Client: A tryptophan in one of the target's helices, with arginines and hydrophobic residues nearby, marks the site on this bacterial NIPSNAP protein.

The target: MVVEERIYTLHHGKVPEYLALYEQDGRDIQLRILGCNVGYYSVDIGPQNTVVHLWAYDSLAERERRRAALTQNPEWQAYILKIRPLILVQETRILRPAGFFADWVSTQLEQADVI

My starting nanobody: EVQLVESGGGLVQAGDSLRLSCTASGRTYRDDTMAWFRQAPGKEREFVSVIKDGGISTDYADSVRGRFSISADSAKNTVYLQMNSLKPEDTAVYYCAVRLVDLDVPSSGEKFYDHWGQGTQVTVSS

In silico complex, binder last:
């Protein structure tokens, strides 16, 4: 069981436009294919112009399978063409839930009921 | 702004080898995706090879797999395409391209690359 953290640094002042495009064109696709979103945030205090989102998977192999399906999805590709100009830097980390938090993550995975 | 300069093109005979270089200047990120594309006369530009993750991940079009090899020298901001066992059908203008952010899109999709070089001609005579 793993959680993927993705951190996007956007060009100055582009967070509102990014989030609007994501909600309109990207979010439903990503939810359907990746399954379990466990957080989606913009930074209020700290490094500005930053979005952080987190996805849970049963395993790294399941993450790879789902990300490969996302890569091949034509609607996702069309969405990416719209948002690529807004993103300056992308960072990714694979996290292990702390022991006291693992049950919550497992429940989110069970409830996702996707792919 | 990122700029890409290809070099190493030329006229060779079938069966020969050639090494192309692509040197990047300007701001680049360590995890940039670098690719080679080619365009033969009268044809669409096609994917040749890609290198990602600082050199750890590579892929190739089926038409060149086993004959071409992509590598990187991060100290020189340079990507190489080693082309062995060249054939007349490899004759094309070769372009390098960079994608500054990985957003889960195909490496073969030329529309997902941010900057392109001017190209270098490779001509393979029979």
């Amino acid at each position: 069981m793993v959680v993927e953290e993705r951190i996007y640094t956007l060009h100055h002042g582009k967070v509102p436009e990014y989030l609007a495009l994501y909600e309109q064109d990207g979010r439903d696709i990503q939810l359907r294919i990746l399954g379990c979103n466990v957080g989606y945030y913009s930074v209020d205090i700290g490094p500005q112009n930053t979005v952080v989102h987190l996805w849970a998977y049963d395993s790294l192999a399941e993450r790879e399978r789902r990300r490969a399906a996302l890569t091949q999805n034509p609607e996702w590709q069309a969405y990416i063409l719209k948002i690529r100009p807004l993103i300056l830097v992308q960072e990714t980390r694979i996290l292990r839930p702390a022991g006291f938090f693992a049950d919550w993550v497992s429940t989110q995975l069970e409830q996702a009921d996707v792919i | 702004e990122v700029q890409l300069v290809e070099s190493g093109g030329g006229l060779v005979q079938a069966g020969d080898s050639l090494r192309l270089s692509c040197t990047a200047s300007g701001r680049t990120y360590r995890d940039d995706t670098m690719a080679w594309f080619r365009q033969a006369p009268g044809k669409e530009r096609e994917f040749v090879s890609v290198i990602k993750d600082g050199g750890i991940s590579t892929d190739y079009a089926d038409s060149v797999r086993g004959r071409f090899s992509i590598s990187a020298d991060s100290a020189k901001n340079t990507v190489y395409l080693q082309m062995n066992s060249l054939k007349p059908e490899d004759t094309a203008v070769y372009y390098c391209a960079v994608r500054l952010v990985d957003l889960d899109v195909p490496s073969s999709g030329e529309k997902f690359y941010d900057h392109w070089g001017q190209g270098t001609q490779v001509t393979v005579s029979s």

How does it sit there?

Consultant: Every structure and binding effect here is inferred by computation, not observed. Numbering is sequential along each chain. Residues from 99 upward belong to the nanobody's CDR3, and lower numbers are the target's unless I say otherwise. CDR3 lies across that tryptophan, Trp76, and reaches the strand carrying Val89 and Gln90. Each candidate is built on and compared with the reference, the best design so far.

Client: Gly109 has no steady target contact. What's the likely effect of G109L?

Consultant: Likely no real change in binding. Leucine only grazes Gln77, probably too little to matter. The starting design remains the reference.

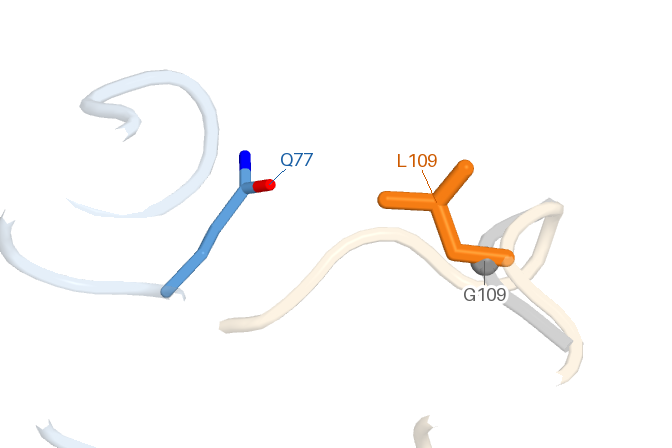
G109L beside the target's Gln77, with the old side chain gray, the new one orange and target residues blue. These views use one predicted model apiece and draw its polar contacts as dashes; a bond that most other predictions lack is treated as absent in the text.

Client: Val101 rests on Ile87 and Gln90, Lys111 on Leu81, and Phe112 on Gln77 and Leu81, with a backbone hydrogen bond to Arg84. Asp114 forms a salt bridge with Arg84. What happens to binding in the V101N+K111E+F112D+D114K variant?

Consultant: It likely drops sharply, and no reliable binding pose emerges. Losing hydrophobic side chains and putting lysine near Arg84 could both hurt, but no single mutation can be blamed.

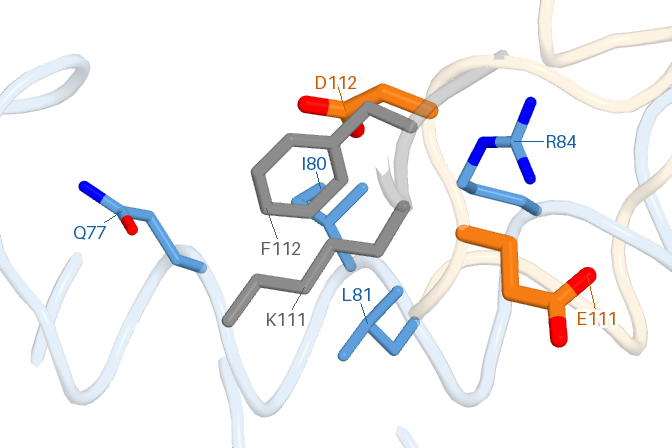
F112D and K111E laid onto the reference pose, near Gln77, Ile80, Leu81 and Arg84.

Client: And your verdict on F112W, replacing that ring against Gln77 and Leu81: help, hindrance or neither?

Consultant: Neither, by prediction. Tryptophan keeps those contacts and adds Ile80, but Lys111 loses Leu81. Gain and loss may cancel.

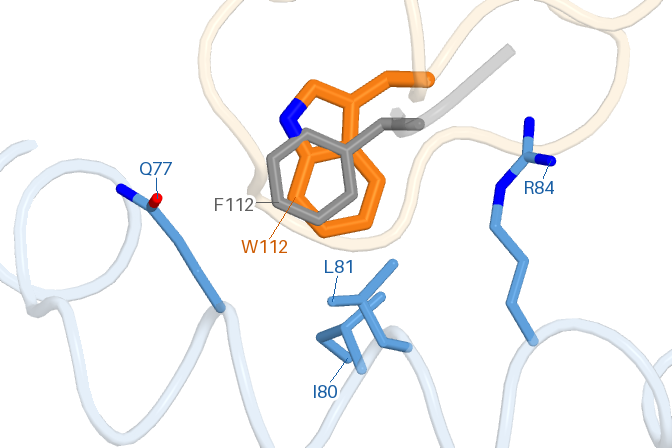
F112W with Gln77, Ile80, Leu81 and Arg84.

Client: Asp104 forms salt bridges with Arg6 and Arg67, touches Leu70, and makes backbone hydrogen bonds with Thr71 and Trp76. What's the likely effect of D104G?

Consultant: Likely a loss in binding. The backbone bonds survive, but nothing reaches the arginines or Leu70, which suggests that a side chain is useful here.

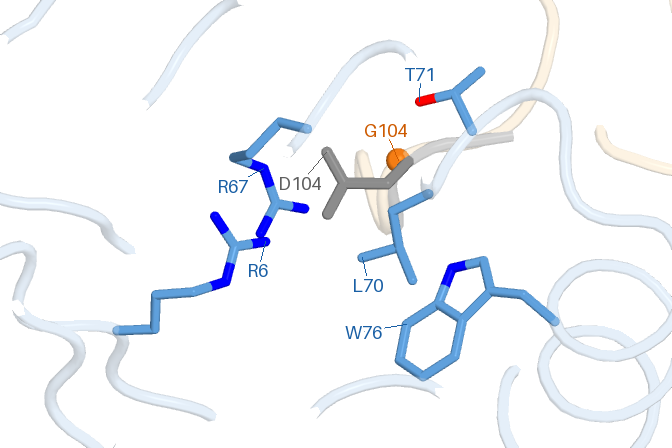
D104G with Arg6, Arg67, Leu70, Thr71 and Trp76.

Client: Back to Phe112, lying on Gln77 and Leu81. What happens to binding with F112Y?

Consultant: It likely goes down. Tyrosine holds Leu81 and the backbone bond to Arg84 but loses Gln77. Its hydroxyl may be awkward to accommodate against this largely hydrophobic patch.

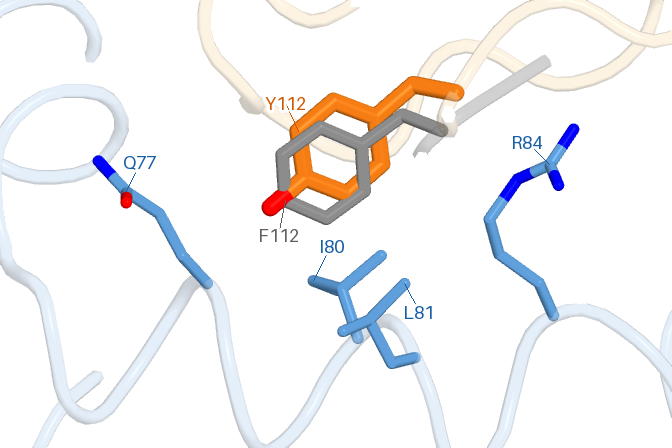
F112Y with Gln77, Ile80, Leu81 and Arg84.

Client: Pro106 nestles against Thr71 and Gln77. Does P106N help, hinder or do neither?

Consultant: A major hindrance is predicted, with no dependable pose. Proline restricts the backbone and offers a compact nonpolar surface, and asparagine presumably supplies neither.

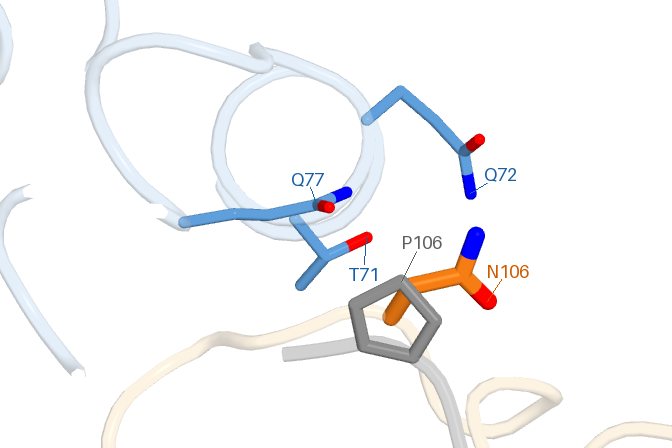
P106N with Thr71, Gln72 and Gln77.

Client: What's the likely effect of D104W, replacing the aspartate that pairs with Arg6 and Arg67?

Consultant: Likely little change in binding. Tryptophan spreads over Glu4, Arg6, Leu34, Arg67 and Leu70, keeping the backbone bond to Trp76. Asp102 now pairs with Arg67, although the nanobody's Lys52 brings a like charge near that arginine. The broader packing may offset the lost salt bridges.

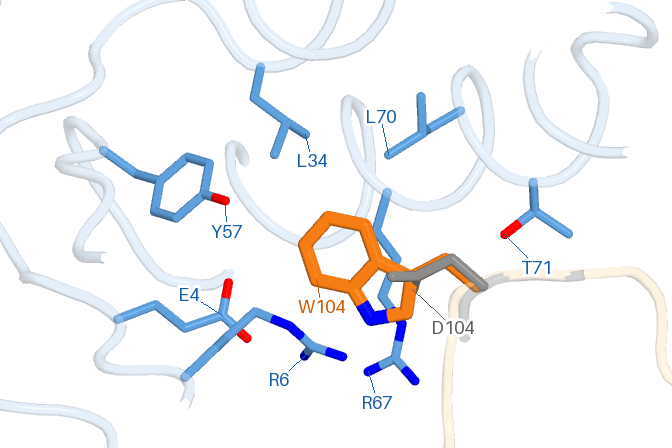
D104W with Glu4, Arg6, Leu34, Tyr57, Arg67, Leu70 and Thr71.

Client: What happens to binding if F112L removes the ring from Gln77 and Leu81?

Consultant: It likely stays put. Leucine leans on Arg84 instead and keeps the backbone bond. Val101 loses Gln90 and Lys111 loses Leu81, while the nanobody's Asp31, Asp53 and Ile56 pick up Thr92, Arg63 and Leu60, respectively. Those gains may compensate, so an aromatic ring seems dispensable.

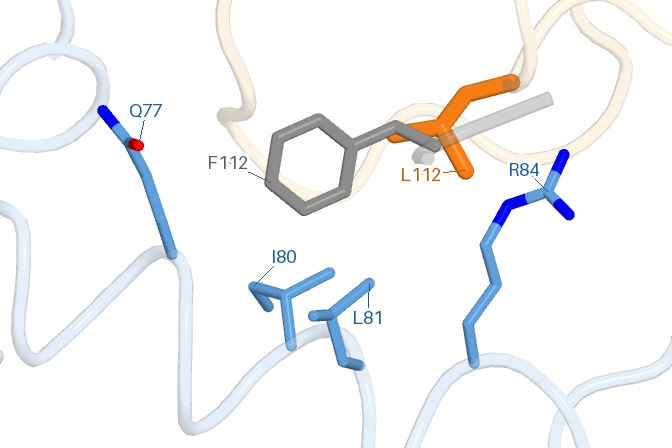
F112L with Gln77, Ile80, Leu81 and Arg84.

Client: Val101 touches Ile87 and Gln90. What's your verdict on V101L?

Consultant: A predicted help, and this candidate becomes the reference. Leucine keeps Ile87 and trades Gln90 for Val89. Its extra reach probably suits the hydrophobic side chains along that stretch.

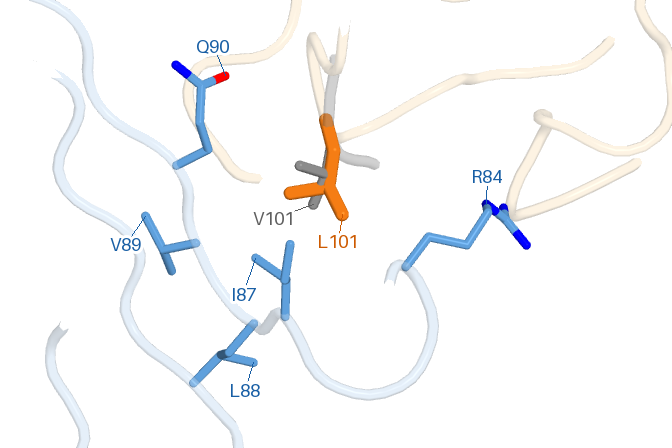
V101L with Arg84, Ile87, Leu88, Val89 and Gln90.

Client: Now Leu101 sits on Ile87 and Val89, Pro106 on Thr71 and Gln77, and Lys111 on Leu81, while Asp114 pairs with Arg84. What's the likely effect of L101I+P106Y+K111Y+D114Y?

Consultant: Likely a large loss in binding, without a credible pose. Removing the proline is a plausible cause, given P106N, but the lost salt bridge or the added bulk could also contribute.

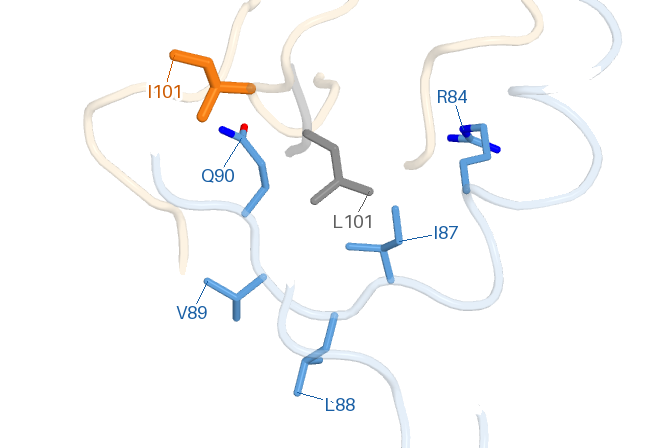
L101I laid onto the reference pose, near Arg84, Ile87, Leu88, Val89 and Gln90.

Client: In this reference, Asp104 pairs with Arg67, touches Leu70 and has a backbone bond to Trp76. What happens to binding in the D104S variant?

Consultant: It likely goes up, so D104S joins V101L in the reference. Serine hydrogen-bonds to Arg67 and retains Leu70 and Trp76, though Leu101 loses Val89. A neutral hydroxyl may be cheaper to shield from water than a carboxylate. Considering glycine and tryptophan too, engaging Arg67 and Leu70 seems to matter more than charge.

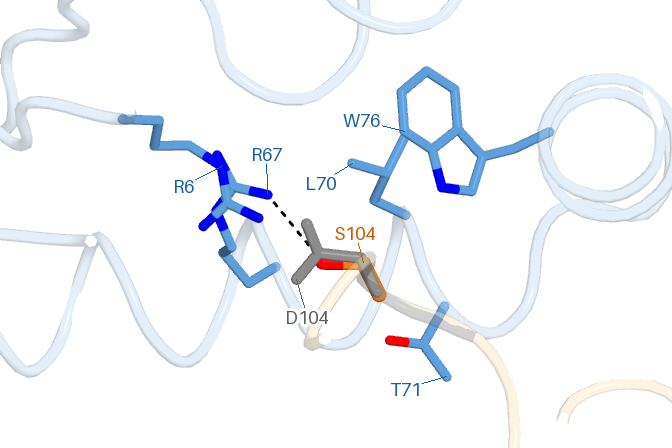
D104S with Arg6, Arg67, Leu70, Thr71 and Trp76.

Client: Pro106 still lies against Thr71 and Gln77. Is P106I a help, a hindrance or neither?

Consultant: A hindrance to predicted binding. Isoleucine keeps Gln77 but loses Thr71, so being hydrophobic is apparently not enough.

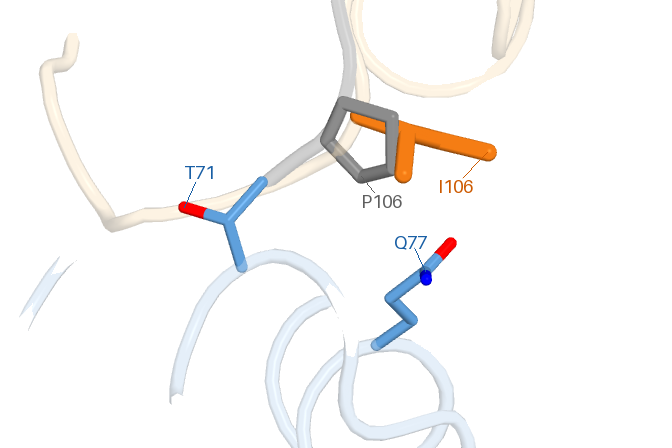
P106I with Thr71 and Gln77.

Client: What's the likely effect of P106V, at that same spot against Thr71 and Gln77?

Consultant: A predicted loss in binding. Valine touches both residues, so the contacts don't explain it. Proline's hold on the loop's shape may be what every replacement lacks.

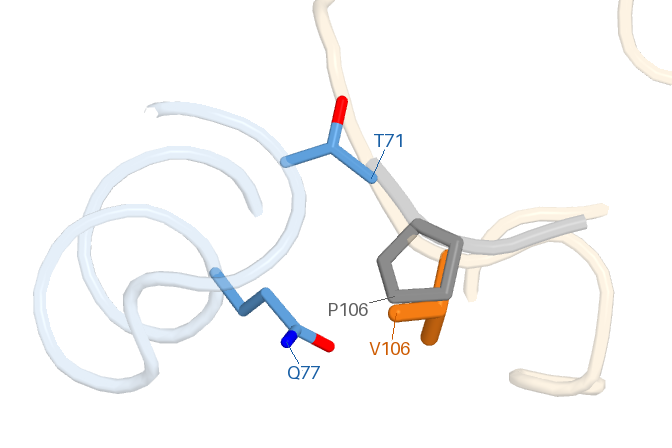
P106V with Thr71 and Gln77.

Client: Leu101 now touches only Ile87, while Arg99, Ser107 and Gly109 have no lasting target contacts. What happens to binding with R99N+L101F+S107L+G109L?

Consultant: It likely goes up, and all four mutations enter the reference. Asn99 hydrogen-bonds to Arg84, and Phe101 covers Ile87, Leu88 and Val89. Leu107 makes no steady contact, Leu109 brushes Gln77, and Leu103 loses Arg84. The wider hydrophobic cover and the swap of a positive charge for a hydrogen-bond partner are plausible reasons, but neither is tested alone.

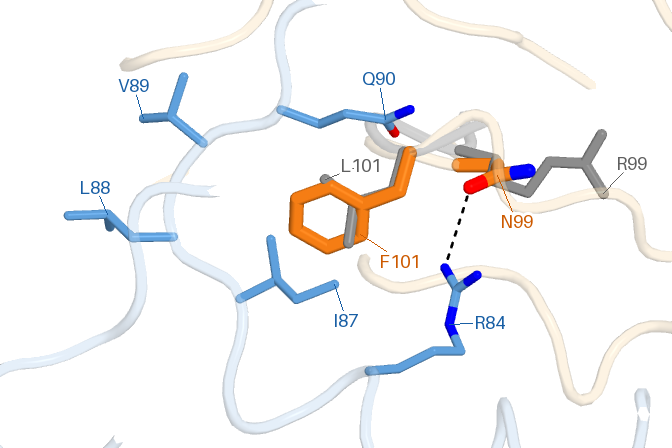
L101F and R99N with Arg84, Ile87, Leu88, Val89 and Gln90.

Client: Leu100 just skims Arg84. What's your verdict on L100E?

Consultant: Neither help nor hindrance, by prediction. Glutamate finds no steady partner, and a nearby arginine evidently doesn't guarantee a salt bridge. Leu100 stays.

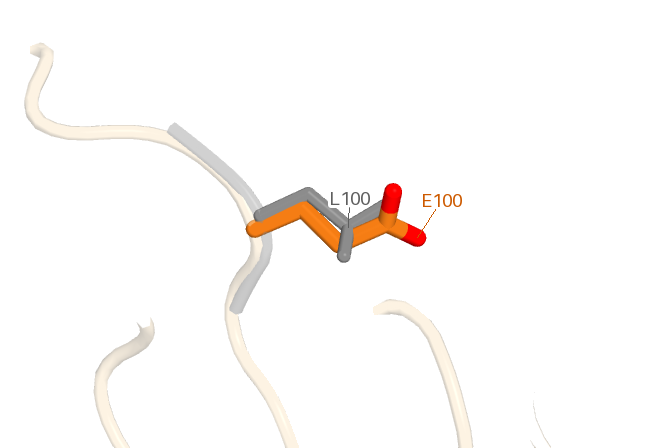
L100E, with no target residue close enough to be drawn.

Client: Phe112 now rests on Gln77, Ile80, Leu81 and Arg84, and keeps its backbone bond to Arg84. What's the likely effect of F112E?

Consultant: Likely a large loss in binding. Glutamate keeps the backbone bond and gains a salt bridge with Arg84, but the packing disappears, as does Asn99's hydrogen bond. The ion pair apparently cannot make up for them.

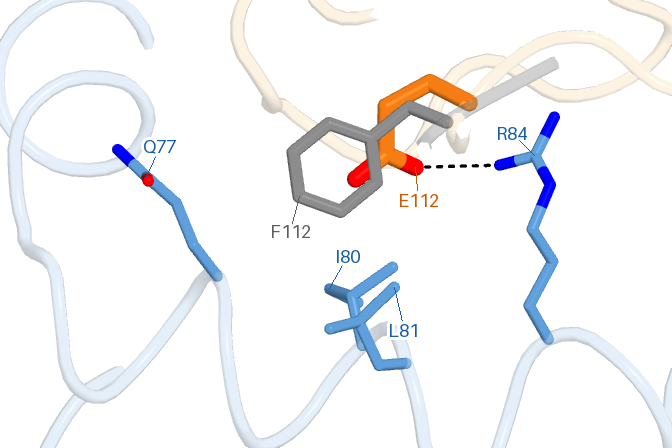
F112E with Gln77, Ile80, Leu81 and Arg84.

Client: Which design comes out best overall?

Consultant: The one carrying R99N+V101F+D104S+S107L+G109L relative to the start. It is predicted to bind far better than the starting nanobody, with a confidently modelled interface.

Its sequence: EVQLVESGGGLVQAGDSLRLSCTASGRTYRDDTMAWFRQAPGKEREFVSVIKDGGISTDYADSVRGRFSISADSAKNTVYLQMNSLKPEDTAVYYCAVNLFDLSVPLSLEKFYDHWGQGTQVTVSS

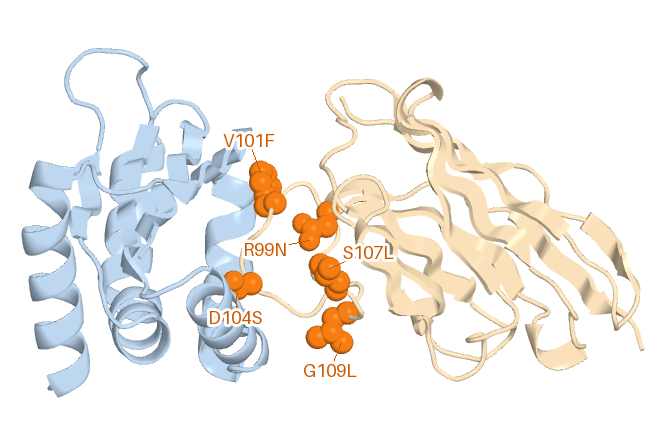
The final complex, with the target pale blue, the binder pale orange and side chains that differ from the start as orange spheres.

Client: So what does this target want from a binder?

Consultant: The predictions favor a CDR3 that combines hydrophobic packing with well-placed hydrogen bonds. At 101, they favor a larger hydrophobic side chain for Ile87 through Val89: leucine beats valine, and phenylalanine features in the best design. At 104, serine does best, engaging Arg67 and Leu70. Position 106 wants proline against Thr71 and Gln77. Position 112 wants a hydrophobic side chain beside Leu81 and Arg84, with phenylalanine, tryptophan and leucine about equal.

The best model also has Leu103 on Tyr8, Ile80 and Ile87, Val105 on Ile80, Lys111 on Leu81, and Asn99 and Asp114 bonding to Arg84. Backbone bonds tie Asp102 to Arg6 and Gln90, and Leu103 and Ser104 to Trp76. None of these contacts is tested in isolation.

The predictions argue against glycine at 104, tyrosine or glutamate at 112, and replacing Pro106. Despite the site's arginines, they give no reason to trade packing for negative charge.